User: This site on a bacterial cupin domain protein mixes hydrophobic side chains and exposed strand backbone with loops full of charge. How can an antibody cover the greasy parts while satisfying the polar ones?

Target: MQRDQLTFRNGFRLSIANQRSQAAVMVIPPGSSEGGPDNDHRASDQWLYVVEGTGAAIVNGHRYPLKPGAIILIERGDRHELKATGRSPLKTVNLYVPPAFEDKDTPRPAGMSSQRP

Starting Fv: VH: QVQLQQSGPRLVRPSQTLSLTCAISGDSITSFFGPVSWIRQSPSRGLEWLGRTYLDSDGDNDYAVSVKSRITVNPDTSRNQFTLQLNSVTPEDTALYYCARRRGNHFASSAFVFEYWGQGTLVTVSS VL: QSALTQPASVSGSPGQSITISCTGTSSDVSSYNYYNWYQQHPDKAPKVLLYENKKRPSGVSSRFSGSKSGNTASLTISGLQAEDQADYHCSSKLKGTGAVFGGGTKLTVL

Structure prediction before any mutation:
């Protein structure tokens, strides 16, 4: 069993993981974005849940509004961008299936087994 | 598209503080808030990564072990600027100093691929 | 010395292929999984040529290719041109956080 108490500071931070999935926090300051039209996680699906703030997800060129309680599945190979459009940070929890990162600075090569720091 | 413009003094005396500023312009300032790094280059050591900070004051700073006791890197979000302060300099700190920004608009990409570089500031430390 | 070792210089004639090596020699480099390459002309900032071993940013010629075997990365420049005369730096990630660069390789086009 693993657990973590999430903190929502601006940026990207990894949380708990096993061999099958990986949790992370992404917090985007007002007026900022993360990703772009060329952005995708080619080997992982990404579940994204909005905890606080408002914004938009642009997935494969289509815009979807985000507000607290929103949940989206960005499928592997989807190109996506997240924008914080409100006056407060866009705070999200993300699950990658399978794990997508070696650490917060290093993407995992596709198909590699997970490794904990 | 993204441009990094450096400023600061070019001559610093030993034991003083070296202070450099990096101003960022281009559409990515308002779009992506990823970290800016400081990197220096000398004939004897080549390229050395010194540290990084994020565009907002809530982000984490990271420093190279070799300088972490003497270095501060800070954002000034209101001016779209980053500063480097290196305390207690010696002649061994003489180098060409760059600010640089990582490639891409993802936090989760390889963070230490530097696509955007300032013009460089040659700082000489001597009495 | 640097945790990444490169030859100090290499040379080649126009039209030939050359290869520059970069070897991790220290446990400080986190995993040797990802190497990056930069080209630097005199009085210019470095320019990324390859990242994640072999990926080319938009605008970088396909004459530049990369590979990795164990803890050694290689940059190959095919069809050597006079404009390729420059310094070439490899880099990788340190354990914990940060980047490390090789000492650089001066390429002379004869």

Expert: That depends on where each side chain lands. All structures and outcomes here are model predictions, not experimental results. Antibody residues carry HC or LC, for heavy or light chain, and are numbered sequentially along each chain; unprefixed residues are the target's. Each variant is compared with the parent sequence, the best design so far.

User: Explain what HC F107L, S109G and A111G do to binding.

Expert: They leave predicted binding about unchanged. In CDR-H3, HC Leu107 keeps the backbone hydrogen bond to Glu34 but loses the phenylalanine's contacts with Phe12 and Met26. The glycines form backbone hydrogen bonds with Lys104 and Asp105, perhaps compensating. The parent sequence stays.

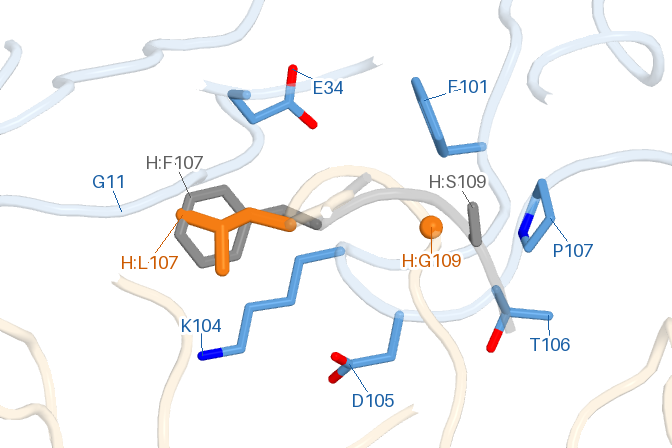
HC F107L and S109G near target Glu34 and Lys104, with old side chains gray, new ones orange and target residues blue. These views use one predicted model apiece and draw its polar contacts as dashes; the text goes by what most predictions agree on, which may be fewer bonds.

User: Is binding diminished in the HC D60I, S109L, A111N variant?

Expert: Yes, it is predicted to weaken. HC Leu109 meets Pro107 and HC Asn111 hydrogen-bonds to Asp105, but removing HC Asp60 from CDR-H2 costs salt bridges with Arg9 and Arg13. Contacts with Asn10 also disappear. None of these mutations is kept.

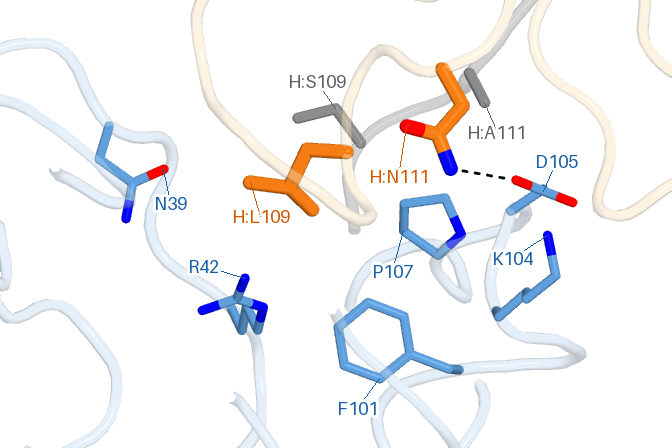
HC A111N and S109L near target Asp105 and Pro107.

User: What are HC D60L, A108G and A111S likely to do to binding?

Expert: Likely little, so the parent sequence stands. The same salt bridges vanish, and HC Gly108 gives up packing against Phe12 and Phe101. However, HC Ser111 hydrogen-bonds to Asp105, and a shifted pose brings HC Phe32 onto Gly11 and Pro29. Losing HC Asp60 apparently can be offset.

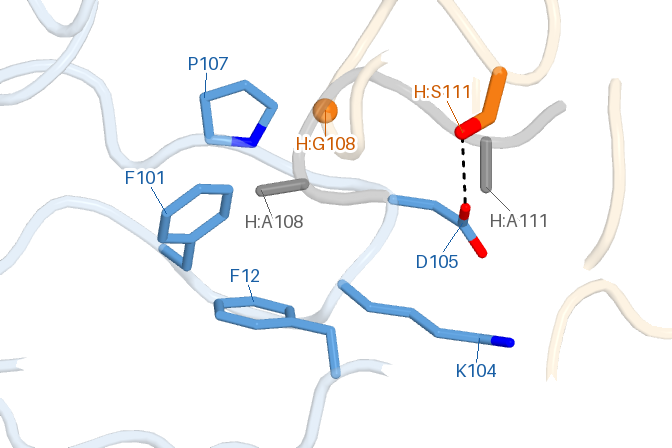
HC A108G and A111S near target Phe12, Phe101 and Asp105.

User: Explain what HC S109V and S110K do.

Expert: They impair predicted binding and are dropped. HC Val109 rests against Pro107, and HC Lys110 pairs with Asp38 where serine had no steady partner. But the antibody shifts, separating HC Asp62 from Lys104, HC Phe33 from Gly11 and HC Ala111 from Asp105, which may outweigh those gains.

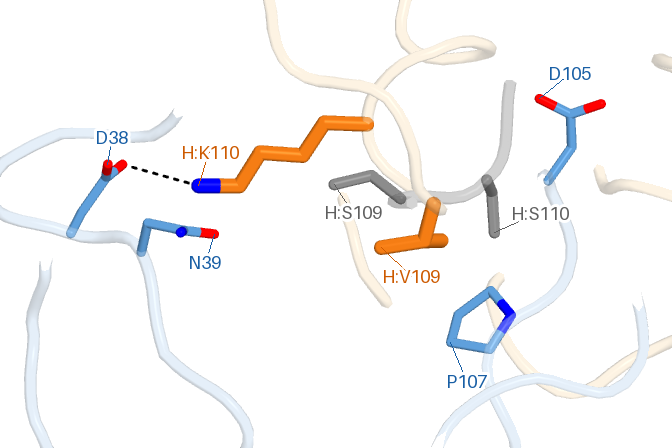
HC S109V and S110K near target Asp38 and Pro107.

User: Is binding diminished with HC Y54L and F107I?

Expert: No, it is predicted to be enhanced. HC Ile107 retains Phe12, Met26 and Glu34 while trading Gly11 for Phe101. The pose shifts, and in CDR-H1, HC Phe32 settles against Gly11, Met26 and Ile28 as HC Phe33 loses contacts. HC position 54 only grazes Lys104 either way. Better hydrophobic fit is plausible, though neither mutation is isolated. This becomes the parent sequence.

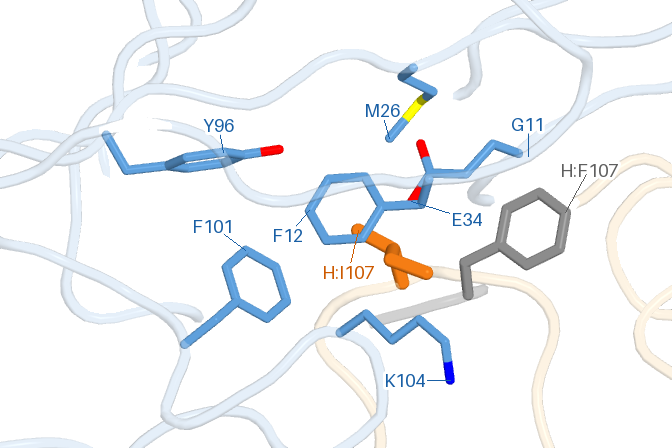
HC F107I near target Phe12, Met26 and Phe101.

User: What are HC F32S and D56L likely to do?

Expert: Likely diminish binding greatly, so both are discarded. HC Leu56 gains contact with Asn10, but HC Ser32 loses the packing against Gly11, Met26, Ile28 and Glu34, plus a backbone hydrogen bond to Ser32 of the target. A small polar side chain probably leaves this patch poorly covered.

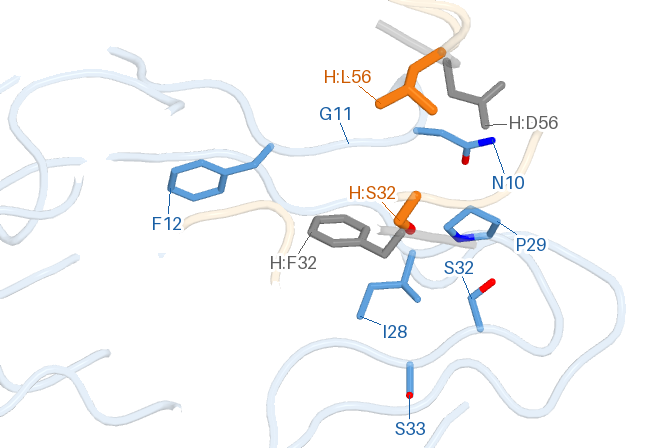
HC F32S and D56L near target Asn10, Gly11 and Ile28.

User: Explain what HC D58T, N105S and A108Y do.

Expert: Computed binding is about the same. HC Tyr108 reaches Asn39, His80, Tyr96 and Phe101 and hydrogen-bonds to Gln46, where alanine touched Arg42. HC Ser105 preserves the hydrogen bonds to Gly35, while HC Thr58 exchanges an Arg13 salt bridge for contact with Arg9. The added contact brings no net gain, and the parent sequence stays.

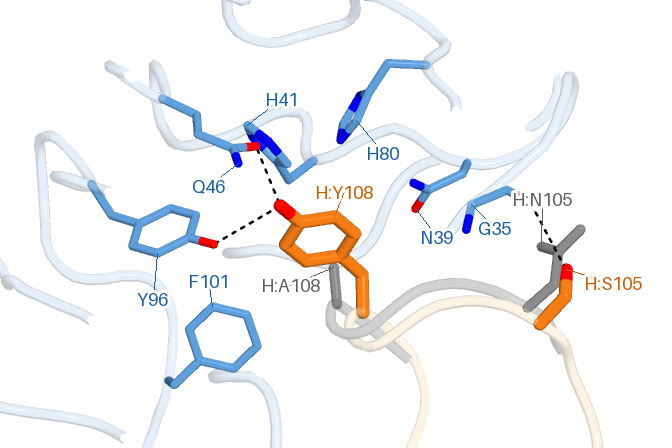
HC A108Y and N105S near target Gly35, Gln46 and Tyr96.

User: Is binding diminished in the HC F32W, D58E variant?

Expert: Yes, in the prediction, so it is set aside. HC Trp32 reaches Val27 and Pro29 but loses Met26, Glu34 and the hydrogen bond to Ser32. The longer acid at HC 58 pairs with Arg9 instead of Arg13. The pose shifts, possibly to accommodate the larger ring, and LC Lys55 parts from Asp40.

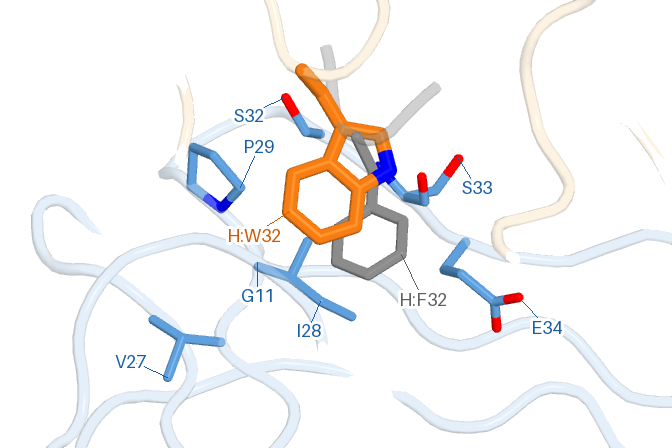
HC F32W near target Val27, Ile28 and Pro29.

User: What are HC H106L and LC Y34L likely to do?

Expert: Likely weaken binding sharply; neither is kept. HC His106 hydrogen-bonds to the Asp40 backbone, while LC Tyr34 lies along Thr106 through Pro109, bonding to the backbone of Pro107 and Arg108. Leucine side chains cannot make these bonds, and LC Leu34 touches only Pro107. Either loss could contribute.

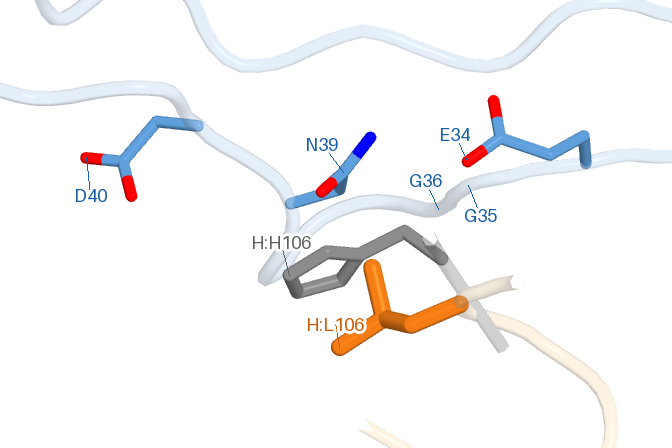
HC H106L near target Gly35, Asn39 and Asp40.

User: Explain what HC D56Q and LC S31K do.

Expert: They enhance predicted binding and enter the parent sequence. HC Gln56 lies against Asn10, which the shorter aspartate only brushed, and HC Phe32 adds Val27, although salt bridges to Arg13 and Asp40 are lost. Glutamine's reach may help, but LC Lys31 cannot be excluded, despite having no steady contact.

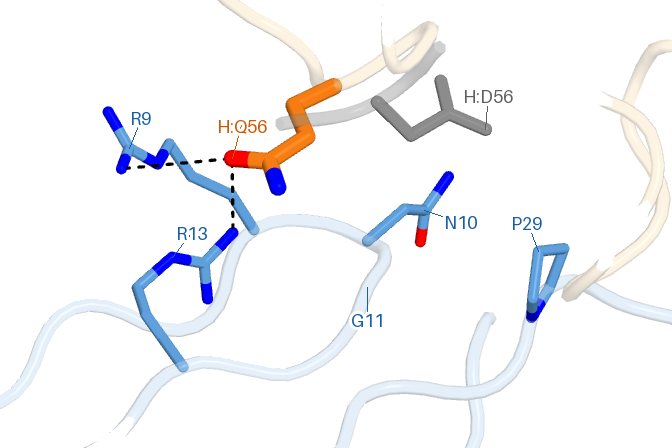
HC D56Q near target Asn10 and Arg13.

User: Is binding diminished with HC F32D and F112R?

Expert: Yes, predicted binding falls steeply, and the variant is dropped. No reliable pose emerges, so its contacts are unknown. In the parent sequence, HC Phe32 covers Met26 through Pro29 and HC Phe112 leans on Asp105. Burying aspartate against the hydrophobic patch would probably be costly, though the arginine may also matter.

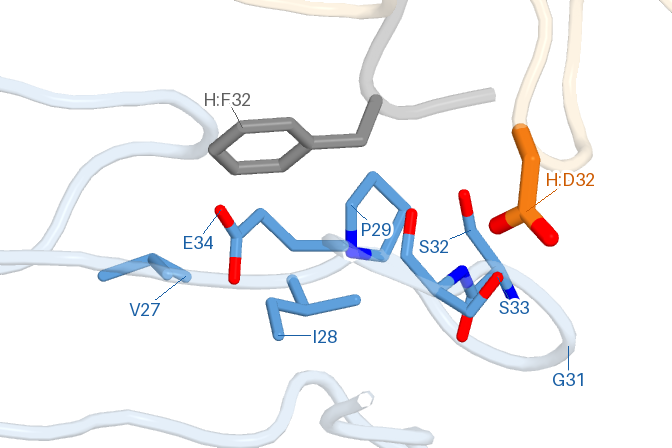
HC F32D, laid onto the parent's pose, near target Val27, Ile28 and Glu34.

User: What are HC D58I and S110Y likely to do?

Expert: Likely diminish binding, so the parent sequence stays. HC Asp58, now paired with Arg9, gives way to an isoleucine without a steady partner, and HC Tyr110 finds none either. HC Asn105 also loses one hydrogen bond to Gly35. The variant seems to trade polar interactions for unused bulk.

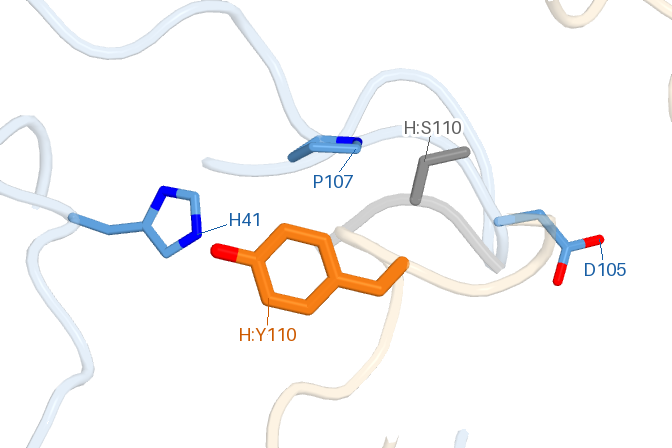
HC S110Y near target Asp105 and Pro107.

User: Explain what HC S57T, N105G and S110G do.

Expert: They enhance modelled binding, and all are carried forward. HC Gly105 keeps the backbone bond to Gly35, while HC positions 57 and 110 make little contact before or after. Nearby, HC His106 moves from Asn39 to Asp40, and HC Ala108 takes over Phe101 from HC Ile107. Glycine may let the loop settle more comfortably, but the contacts give no clear explanation.

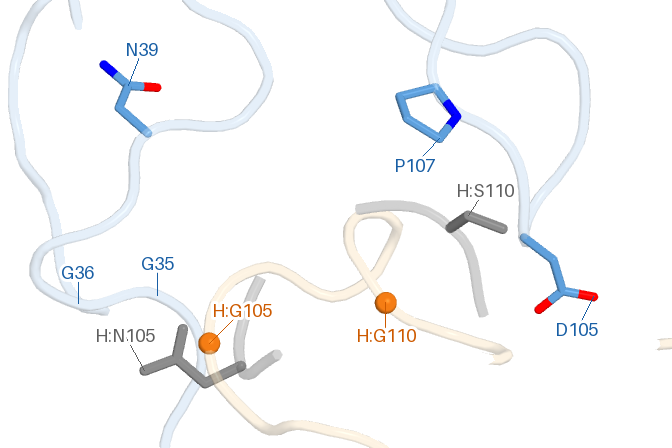
HC N105G and S110G near target Gly35 and Pro107.

User: Is binding diminished in the HC A108W, A111G variant?

Expert: Yes, it is expected to weaken, so neither is retained. HC Trp108 adds His41, Tyr96, Ala100 and a hydrogen bond to Asn39, while HC Gly111 swaps packing against Asp105 for a backbone bond. HC Gln56 loses Asn10 and HC His106 loses Asp40, suggesting that the new contacts come at a cost elsewhere.

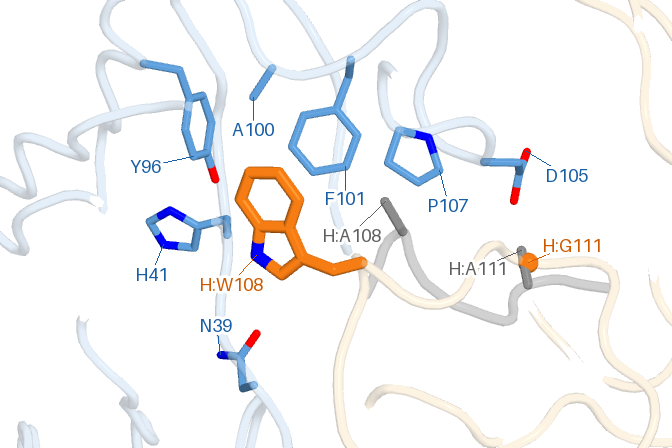
HC A108W and A111G near target Tyr96, Phe101 and Asp105.

User: What are HC A111G and E115H likely to do?

Expert: Likely diminish binding greatly, leaving the parent sequence in place. HC Gly111 hardly reaches Asp105, HC Phe32 loses Ile28 and its bond to Ser32, and HC Gln56 leaves Asn10. HC position 115 has no steady target contact with either side chain. Since HC A111G also appears in a neutral variant, an indirect effect of HC E115H on loop shape is possible but unproven.

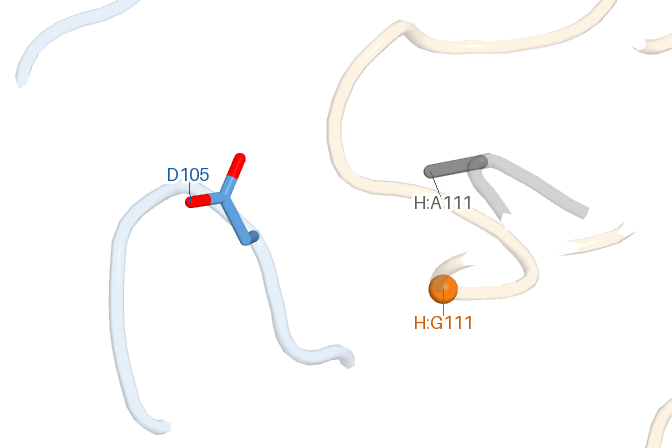
HC A111G near target Asp105, with the old binder laid onto the new pose.

User: Which design comes out best, and what does this target want?

Expert: The best combines HC Y54L, D56Q, S57T, N105G, F107I and S110G with LC S31K. It is predicted to bind far better than the start, with a confidently modelled interface.

Its sequence: VH: QVQLQQSGPRLVRPSQTLSLTCAISGDSITSFFGPVSWIRQSPSRGLEWLGRTLLQTDGDNDYAVSVKSRITVNPDTSRNQFTLQLNSVTPEDTALYYCARRRGGHIASGAFVFEYWGQGTLVTVSS VL: QSALTQPASVSGSPGQSITISCTGTSSDVSKYNYYNWYQQHPDKAPKVLLYENKKRPSGVSSRFSGSKSGNTASLTISGLQAEDQADYHCSSKLKGTGAVFGGGTKLTVL

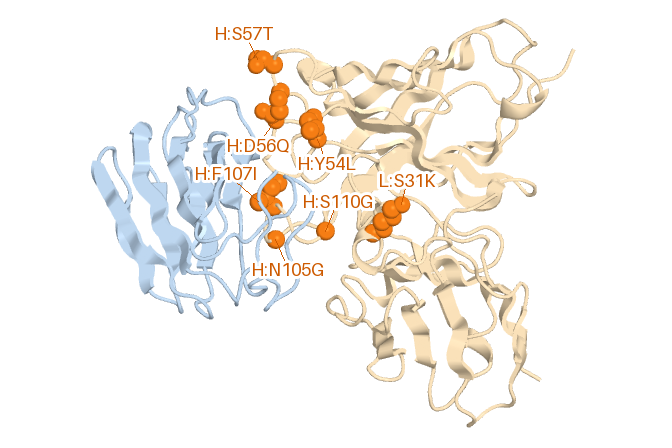
The final complex, with the target pale blue, the binder pale orange and side chains that differ from the start as orange spheres.

The predictions favor a hydrophobic center, with phenylalanine at HC 32 covering Met26 through Pro29 and isoleucine at HC 107 against Phe12 and Met26. Around it, they favor glutamine at HC 56 beside Asn10, and retaining the polar rings of HC His106 near Asp40 and LC Tyr34 along Pro107 through Pro109. Small residues suit much of CDR-H3: glycine at HC 105 and 110, alanine at HC 108 and 111. Complementary charges line the edge, pairing HC Arg52 with Asp105, HC Asp60 with Arg13, HC Arg103 with Asp38, LC Lys55 with Asp40 and LC Lys93 with Asp103.

The predictions disfavor variants that replace HC Phe32, swap both polar rings for leucine, or change HC Glu115, and they show no net gain from variants enlarging HC 108 through 110. Because the mutations come in groups, each single-position preference remains an inference.